Researcher: The target is a tetratricopeptide repeat protein from Frankiaceae, possibly just one domain, and the starting design is an 89-residue minibinder.

Target: MDDAQPGGAETDPDALLAKIRRANDLSHQGDLQAARGLYEDVLTRSRDHLGADQLRARAVVATLNLQGVLQQQGDGAGAVALYEDLLARLRRAVGDDHQETLLAEYNVAIIARAVGDMPKAREMFAANFEHRRRVFGDDHPLTVSCREALDETVG

Starting design: MSLEDKGLSKEARIKFLKELVKEQLKFIRKNMKELRVHKKKLKKQIKEQKGKNPKLVKKGKKRLKVVNIIYSNAKEQVAFLKEMRKELD

Predicted starting complex, target first:
Amino acid sequence: MDDAQPGGAETDPDALLAKIRRANDLSHQGDLQAARGLYEDVLTRSRDHLGADQLRARAVVATLNLQGVLQQQGDGAGAVALYEDLLARLRRAVGDDHQETLLAEYNVAIIARAVGDMPKAREMFAANFEHRRRVFGDDHPLTVSCREALDETVG
Amino acid sequence: MSLEDKGLSKEARIKFLKELVKEQLKFIRKNMKELRVHKKKLKKQIKEQKGKNPKLVKKGKKRLKVVNIIYSNAKEQVAFLKEMRKELD
């Protein structure tokens, strides 16, 4: 008989990964609110165990949320607010030039384009492109990828 | 003062992050496969209704634009996750 312990089965890495798989299944089924709840629960339960690596985990989970929101073409304002909050957290914690911050900036631009705010999308892709050029250089795949996204938005 | 006893070891944190990236790549690639099937279906429907039902053609073309945006974003996320995996190695 196991005694209940702080940080027990609910915070062990395998249990957290199983919860991620459940959230992915819910997202695939279109239940985005339930999926988001499980993703956020994983991030909350892993915070103290991951320390500085928490932001990497949060960035990976953000990619999961983004895919679901784009597929449903649902609450665009809510989706933008969610990713702007993540961007603000990343800027504060690791700065503007960190790889995860650059991804979050790109994702805000993607959501803006998806909801039809083309001026915002163009502005944010252009800024993200310049940031990626500074950090990665002109020929890096991630810099090229952002340039392509910007070109697709200008047209 | 040590805070190590409150969290996962460095090796356990890296292992967890590698597994999280692996699960996300699996999920995104599955979705990309389904989007390709959906895109093919939409293109067929648009072709079949061309010259017959302009309202359905317009609706199908709008959906196709959304599918293309989602697919392009999925490719970017895969590229980022691959770079993160390299950093964890």

How does it sit?

Modeller: Structures and binding effects here are all computed, not measured. The binder's opening loop lies by target H49. Its first helix runs across target L17, R21 and H28, while its second reaches target Y106, R132 and L142.

Researcher: Does combining binder changes F16Y, S72K and A79L improve predicted binding, or is it a liability?

Modeller: It improves predicted binding greatly, so this candidate becomes the working design. In the first helix, Y16 keeps target P13, trades L16, L17 and L50 for Q54, and makes a backbone hydrogen bond with R58. In the second, K72 forms a salt bridge with target E152, despite nearby positive R113, where serine had no steady partner. L79 rests against target L142, which alanine only grazed. The pose also shifts, and no single change can take the credit.

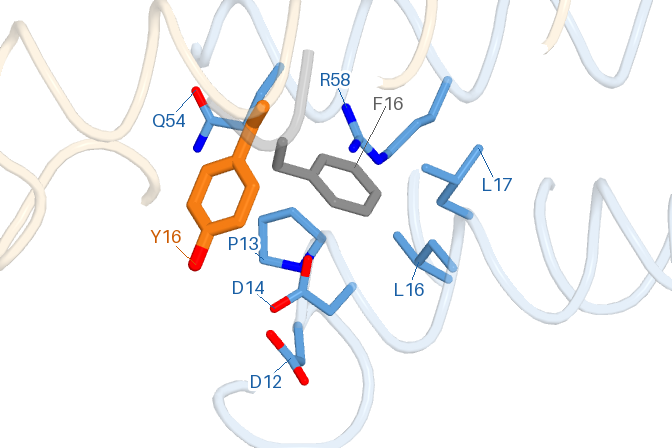
F16Y near target P13, Q54 and R58, with the old side chain gray, the new one orange and target residues blue. In every panel, a dashed line is a polar contact in that particular model; the description keeps to bonds found in a majority of the models.

Researcher: Briefly: S2G, E23D and E76A, and binding?

Modeller: They impair it severely in the prediction. G2 loses the loop's contact with target G51. D23 keeps the salt bridge to target R21 but leaves L17. A76 still meets target Y106, but gives up glutamate's salt bridge to R132 and hydrogen bond to S145. That loss is a plausible cause, though it isn't isolated and the pose moves.

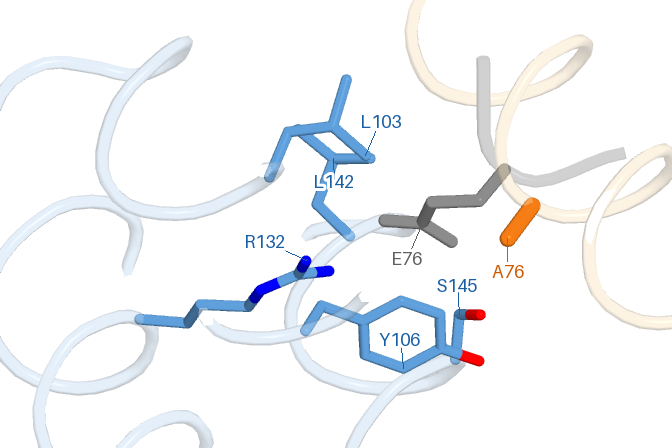
E76A beside target Y106, R132 and S145.

Researcher: How would S2G, L20P and K72R change the interaction?

Modeller: They are predicted to weaken it greatly. G2 again loses target G51, while R72 preserves the bridge to target E152. Binder L20 lay against target A57, R58 and V61; proline meets only target L17, in a shifted pose. Proline cannot donate a helix's backbone hydrogen bond, making it my main suspect.

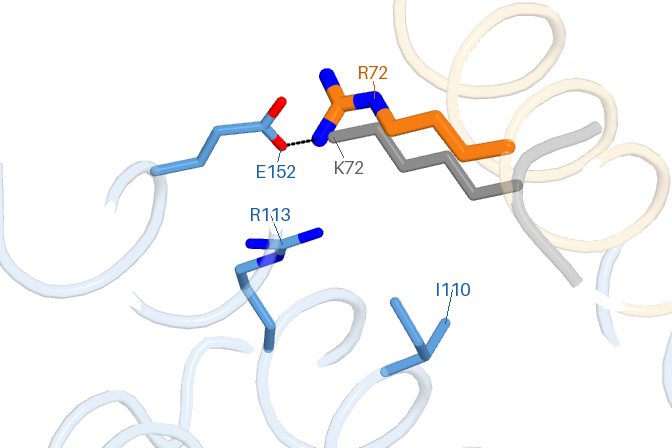
K72R with target I110, R113 and E152.

Researcher: Would I regret ordering D5L, F27S and E76W together?

Modeller: Probably; predicted binding gets far worse. No reliable pose emerges, so I can't describe new contacts. L5 removes a negative charge near target D53, S27 removes the ring against target N24, H28 and N65, and W76 cannot form a salt bridge with target R132. Their effects can't be separated.

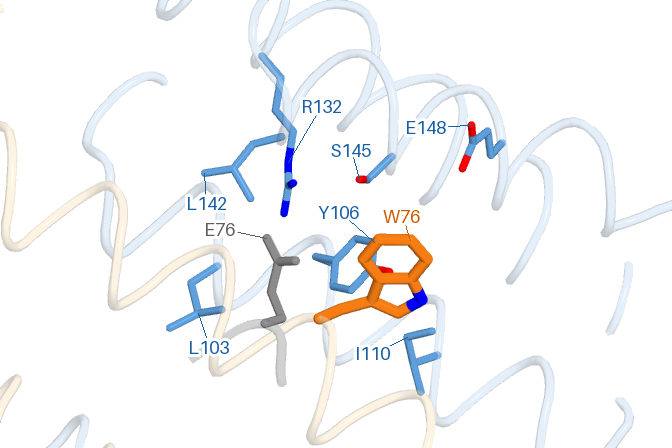
E76W with target Y106, R132 and S145.

Researcher: Does L81F bind better or worse than the working design?

Modeller: Better; predicted binding improves, and we carry F81 forward. In the working design's pose, this second-helix leucine had no steady target contact. Phenylalanine reaches target V61 and L64, suggesting that its larger ring covers a hydrophobic patch that leucine falls short of.

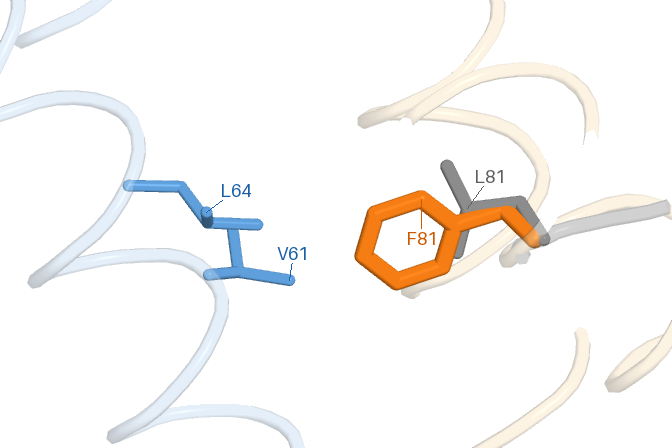
L81F beside target V61 and L64.

Researcher: Is E87N an improvement or a liability?

Modeller: Neither; it's predicted to be neutral, so E87 stays. Both side chains hydrogen-bond to target Q99 from the end of the second helix, so the charge appears unnecessary.

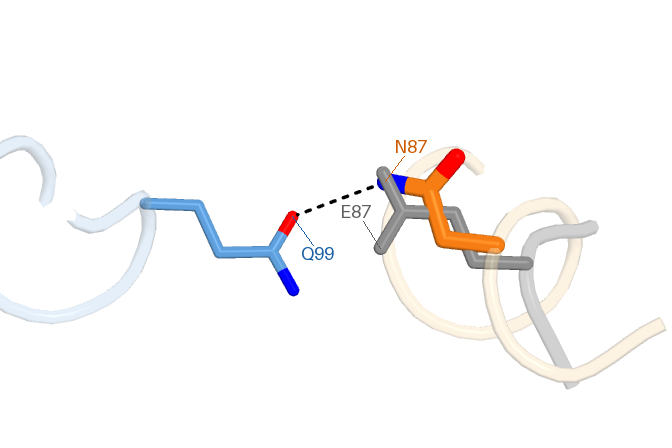
E87N beside target Q99.

Researcher: Briefly: N31L, E34K and E83S?

Modeller: No appreciable effect is predicted. L31 gives up asparagine's hydrogen bond to target H28, while K34 bonds to that histidine's backbone, where glutamate hardly made contact. S83 hydrogen-bonds to target H140 instead of resting against it. These exchanges may cancel out, and the working design stands.

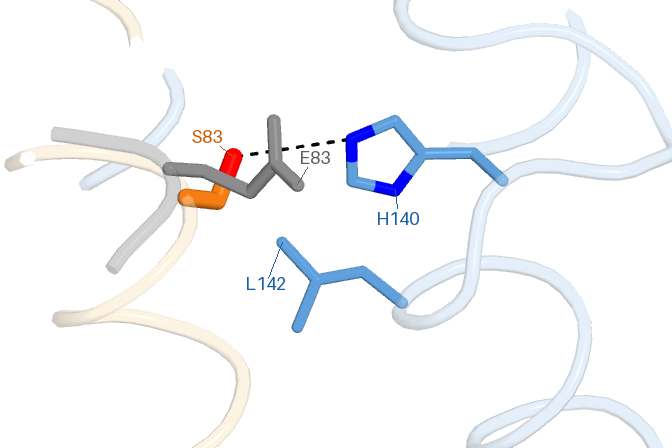
E83S with target H140 and L142.

Researcher: What would Q24E, N31R and E87R do to the interaction?

Modeller: They would weaken it sharply, by prediction. E24 retains glutamine's contact with target V61 and hydrogen bond to N65. R31 loses the bond to target H28 and only brushes other residues, while R87 leaves target Q99 for F136. Placing a charge beside hydrophobic V61 could be costly, but the contacts don't settle the cause.

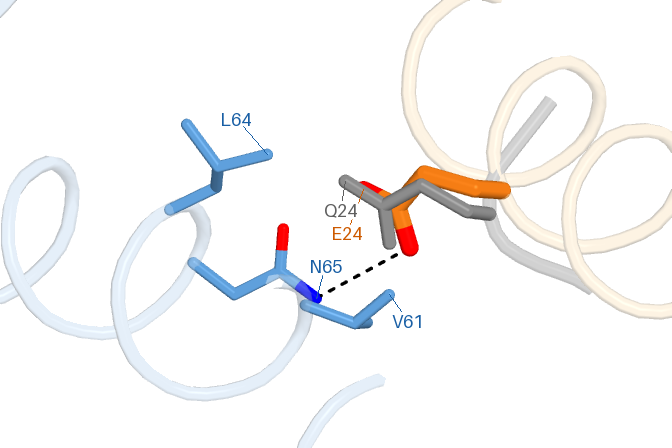
Q24E with target V61, L64 and N65.

Researcher: Is the K6L, E23H and N73V candidate one I'd regret ordering?

Modeller: Not really; predicted binding is about unchanged, though we don't adopt it. L6 reaches target A52 and L55, where lysine had no steady contact. H23 still lies against target L17 and R21, without the salt bridge, and position 73 switches from target I110 to N107. The bridge seems dispensable, at least in this combination.

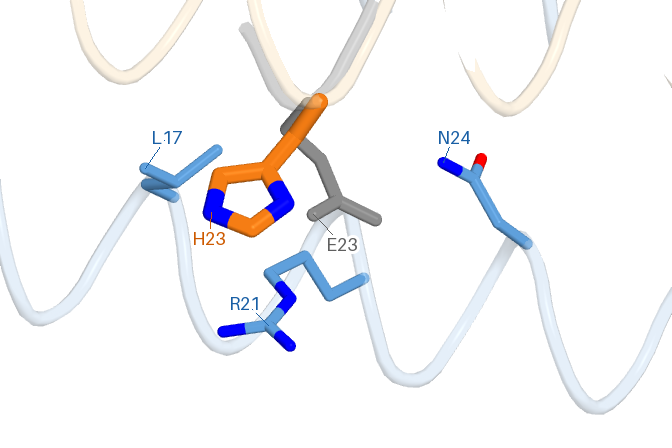
E23H with target L17, R21 and N24.

Researcher: I'm considering E23P. Better or worse than the working design?

Modeller: Far worse; predicted binding drops steeply. Proline loses target L17 and the salt bridge, and scarcely reaches R21. Elsewhere, binder R13 loses its bridge to target D53, and binder Y16 leaves target P13. Since the histidine candidate managed without the R21 bridge, I infer that proline disturbs the first helix.

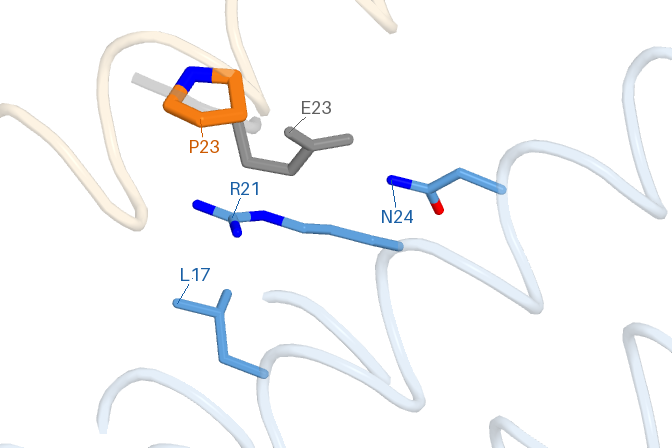
E23P with target L17, R21 and N24.

Researcher: Does K6Y help binding or hurt it?

Modeller: Neither, in the prediction, so K6 stays. Tyrosine hydrogen-bonds to target H49 and lies against H49 and A52, where lysine had no lasting partner. The added contacts bring no clear benefit, perhaps because this binder loop is flexible.

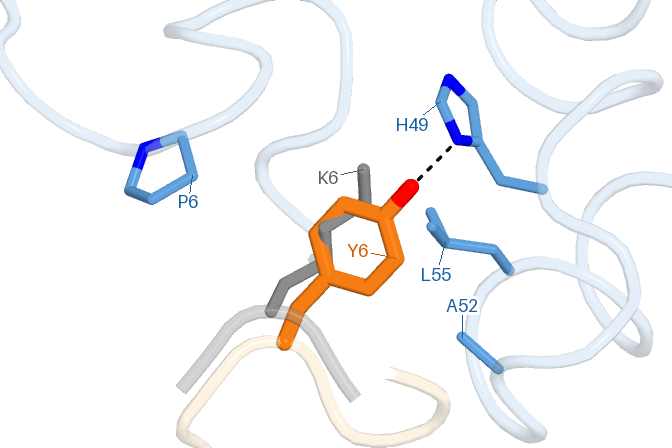
K6Y beside target H49, A52 and L55.

Researcher: Briefly: F81E and binding?

Modeller: It impairs predicted binding. Glutamate loses the ring's hold on target L64 and just grazes V61, while binder M84 loses target E100. A carboxylate suits this hydrophobic patch poorly, which fits the inference that it favors a large nonpolar side chain.

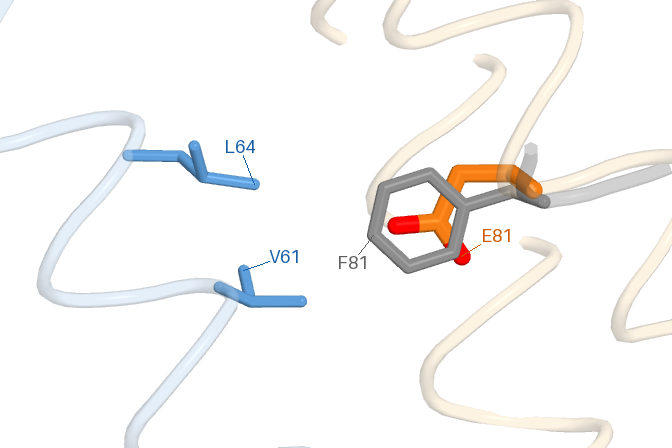
F81E beside target V61 and L64.

Researcher: How would E4T change the interaction?

Modeller: It likely wouldn't, according to the prediction. Binder E4 rests on target G51 and A52 and hydrogen-bonds to their backbone, whereas threonine makes no steady contact. Those loop contacts apparently contribute little. We keep E4.

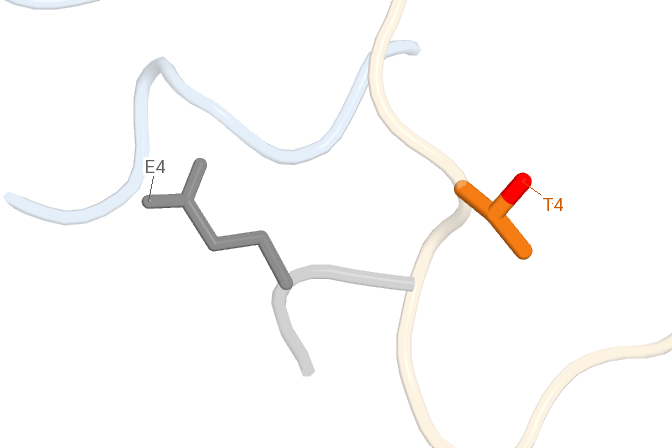
E4T, with the old binder overlaid on the new pose and no target residue near enough to draw.

Researcher: Would I regret F27W, binding-wise?

Modeller: Not really; predicted binding holds level, and F27 stays. Tryptophan keeps target N24 and H28 but trades N65 for S27. Target H28 also hydrogen-bonds to binder E34 instead of N31. This site seems to accept either aromatic ring.

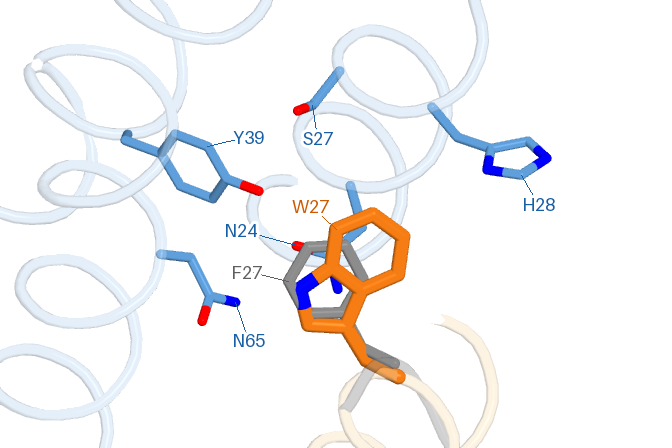
F27W among target N24, S27, H28 and N65.

Researcher: Would R13K, Q77R and E83D together bind better or worse?

Modeller: Neither; the prediction is about the same, so they aren't kept. K13 loses arginine's salt bridge to target D53 and only skims Q54. R77 retains glutamine's contact with target L64, adding hydrogen bonds to its backbone and to Q67 and N107. D83 hydrogen-bonds to target H140, where glutamate simply rested. The gains may offset the lost bridge.

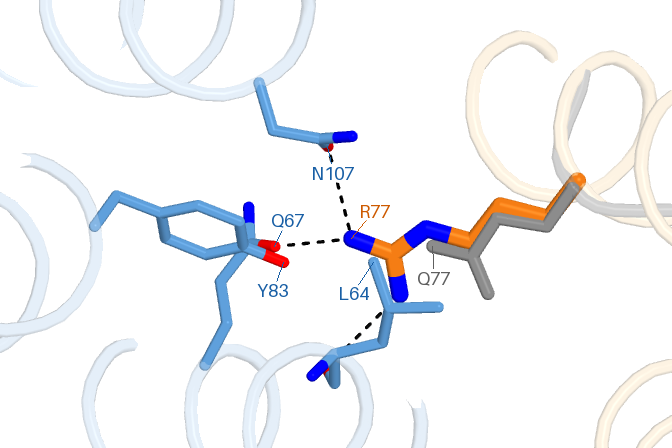
Q77R with target L64, Q67 and N107.

Researcher: Is E4K an improvement or a liability?

Modeller: Neither; it's predicted to be neutral. Lysine still touches target A52 but loses G51 and the hydrogen bonds to the target's backbone. As with threonine, this position seems to matter little, even with its charge reversed.

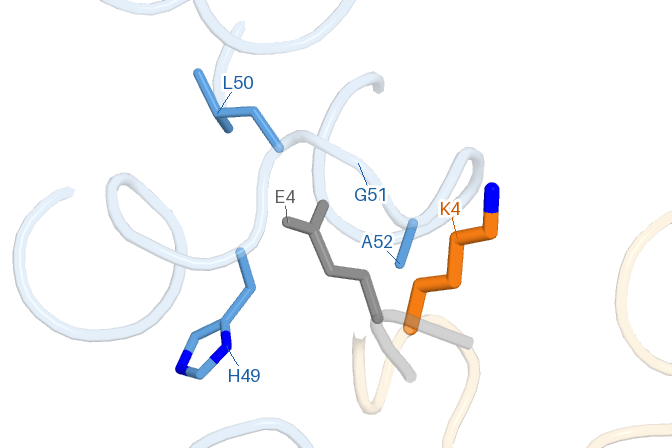
E4K near target H49, G51 and A52.

Researcher: Which design comes out best, and what does this target want?

Modeller: The working design with F16Y, S72K, A79L and L81F. Its modelled interface is confident, and its predicted binding is far better than the start's.

Final design: MSLEDKGLSKEARIKYLKELVKEQLKFIRKNMKELRVHKKKLKKQIKEQKGKNPKLVKKGKKRLKVVNIIYKNAKEQVLFFKEMRKELD

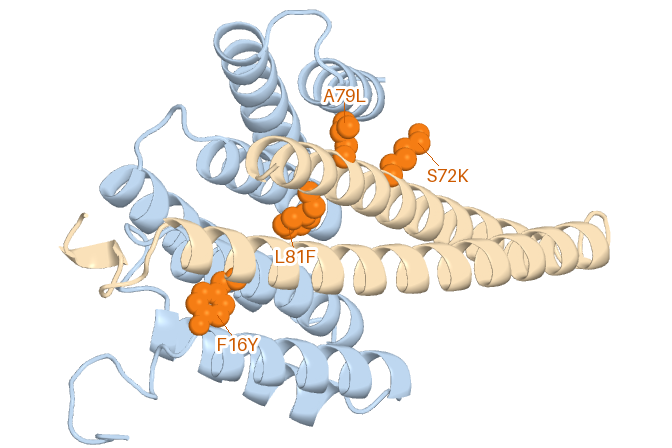
The final complex, with the target pale blue, the binder pale orange and side chains that differ from the start as orange spheres.

Modeller: The predictions favor intact helices bringing nonpolar side chains to the target's hydrophobic patches. The clearest case is a large ring at binder position 81, over target V61 and L64. Binder L20 also meets V61, an aromatic at 27 lies against target N24 and H28, and binder F80, never varied, covers target L103 and L142.

They favor Y16, K72 and L79 as a set, facing target P13, E152 and L142 respectively. Keeping acidic E76 opposite target R132 and neutral Q24 opposite target N65 looks prudent, though both were changed only alongside other positions.

They argue against proline in the first helix, most clearly at 23, and against glutamate at 81. Binder loop positions 4 and 6 tolerate varied side chains, and adding contacts at 6 brings no clear predicted gain.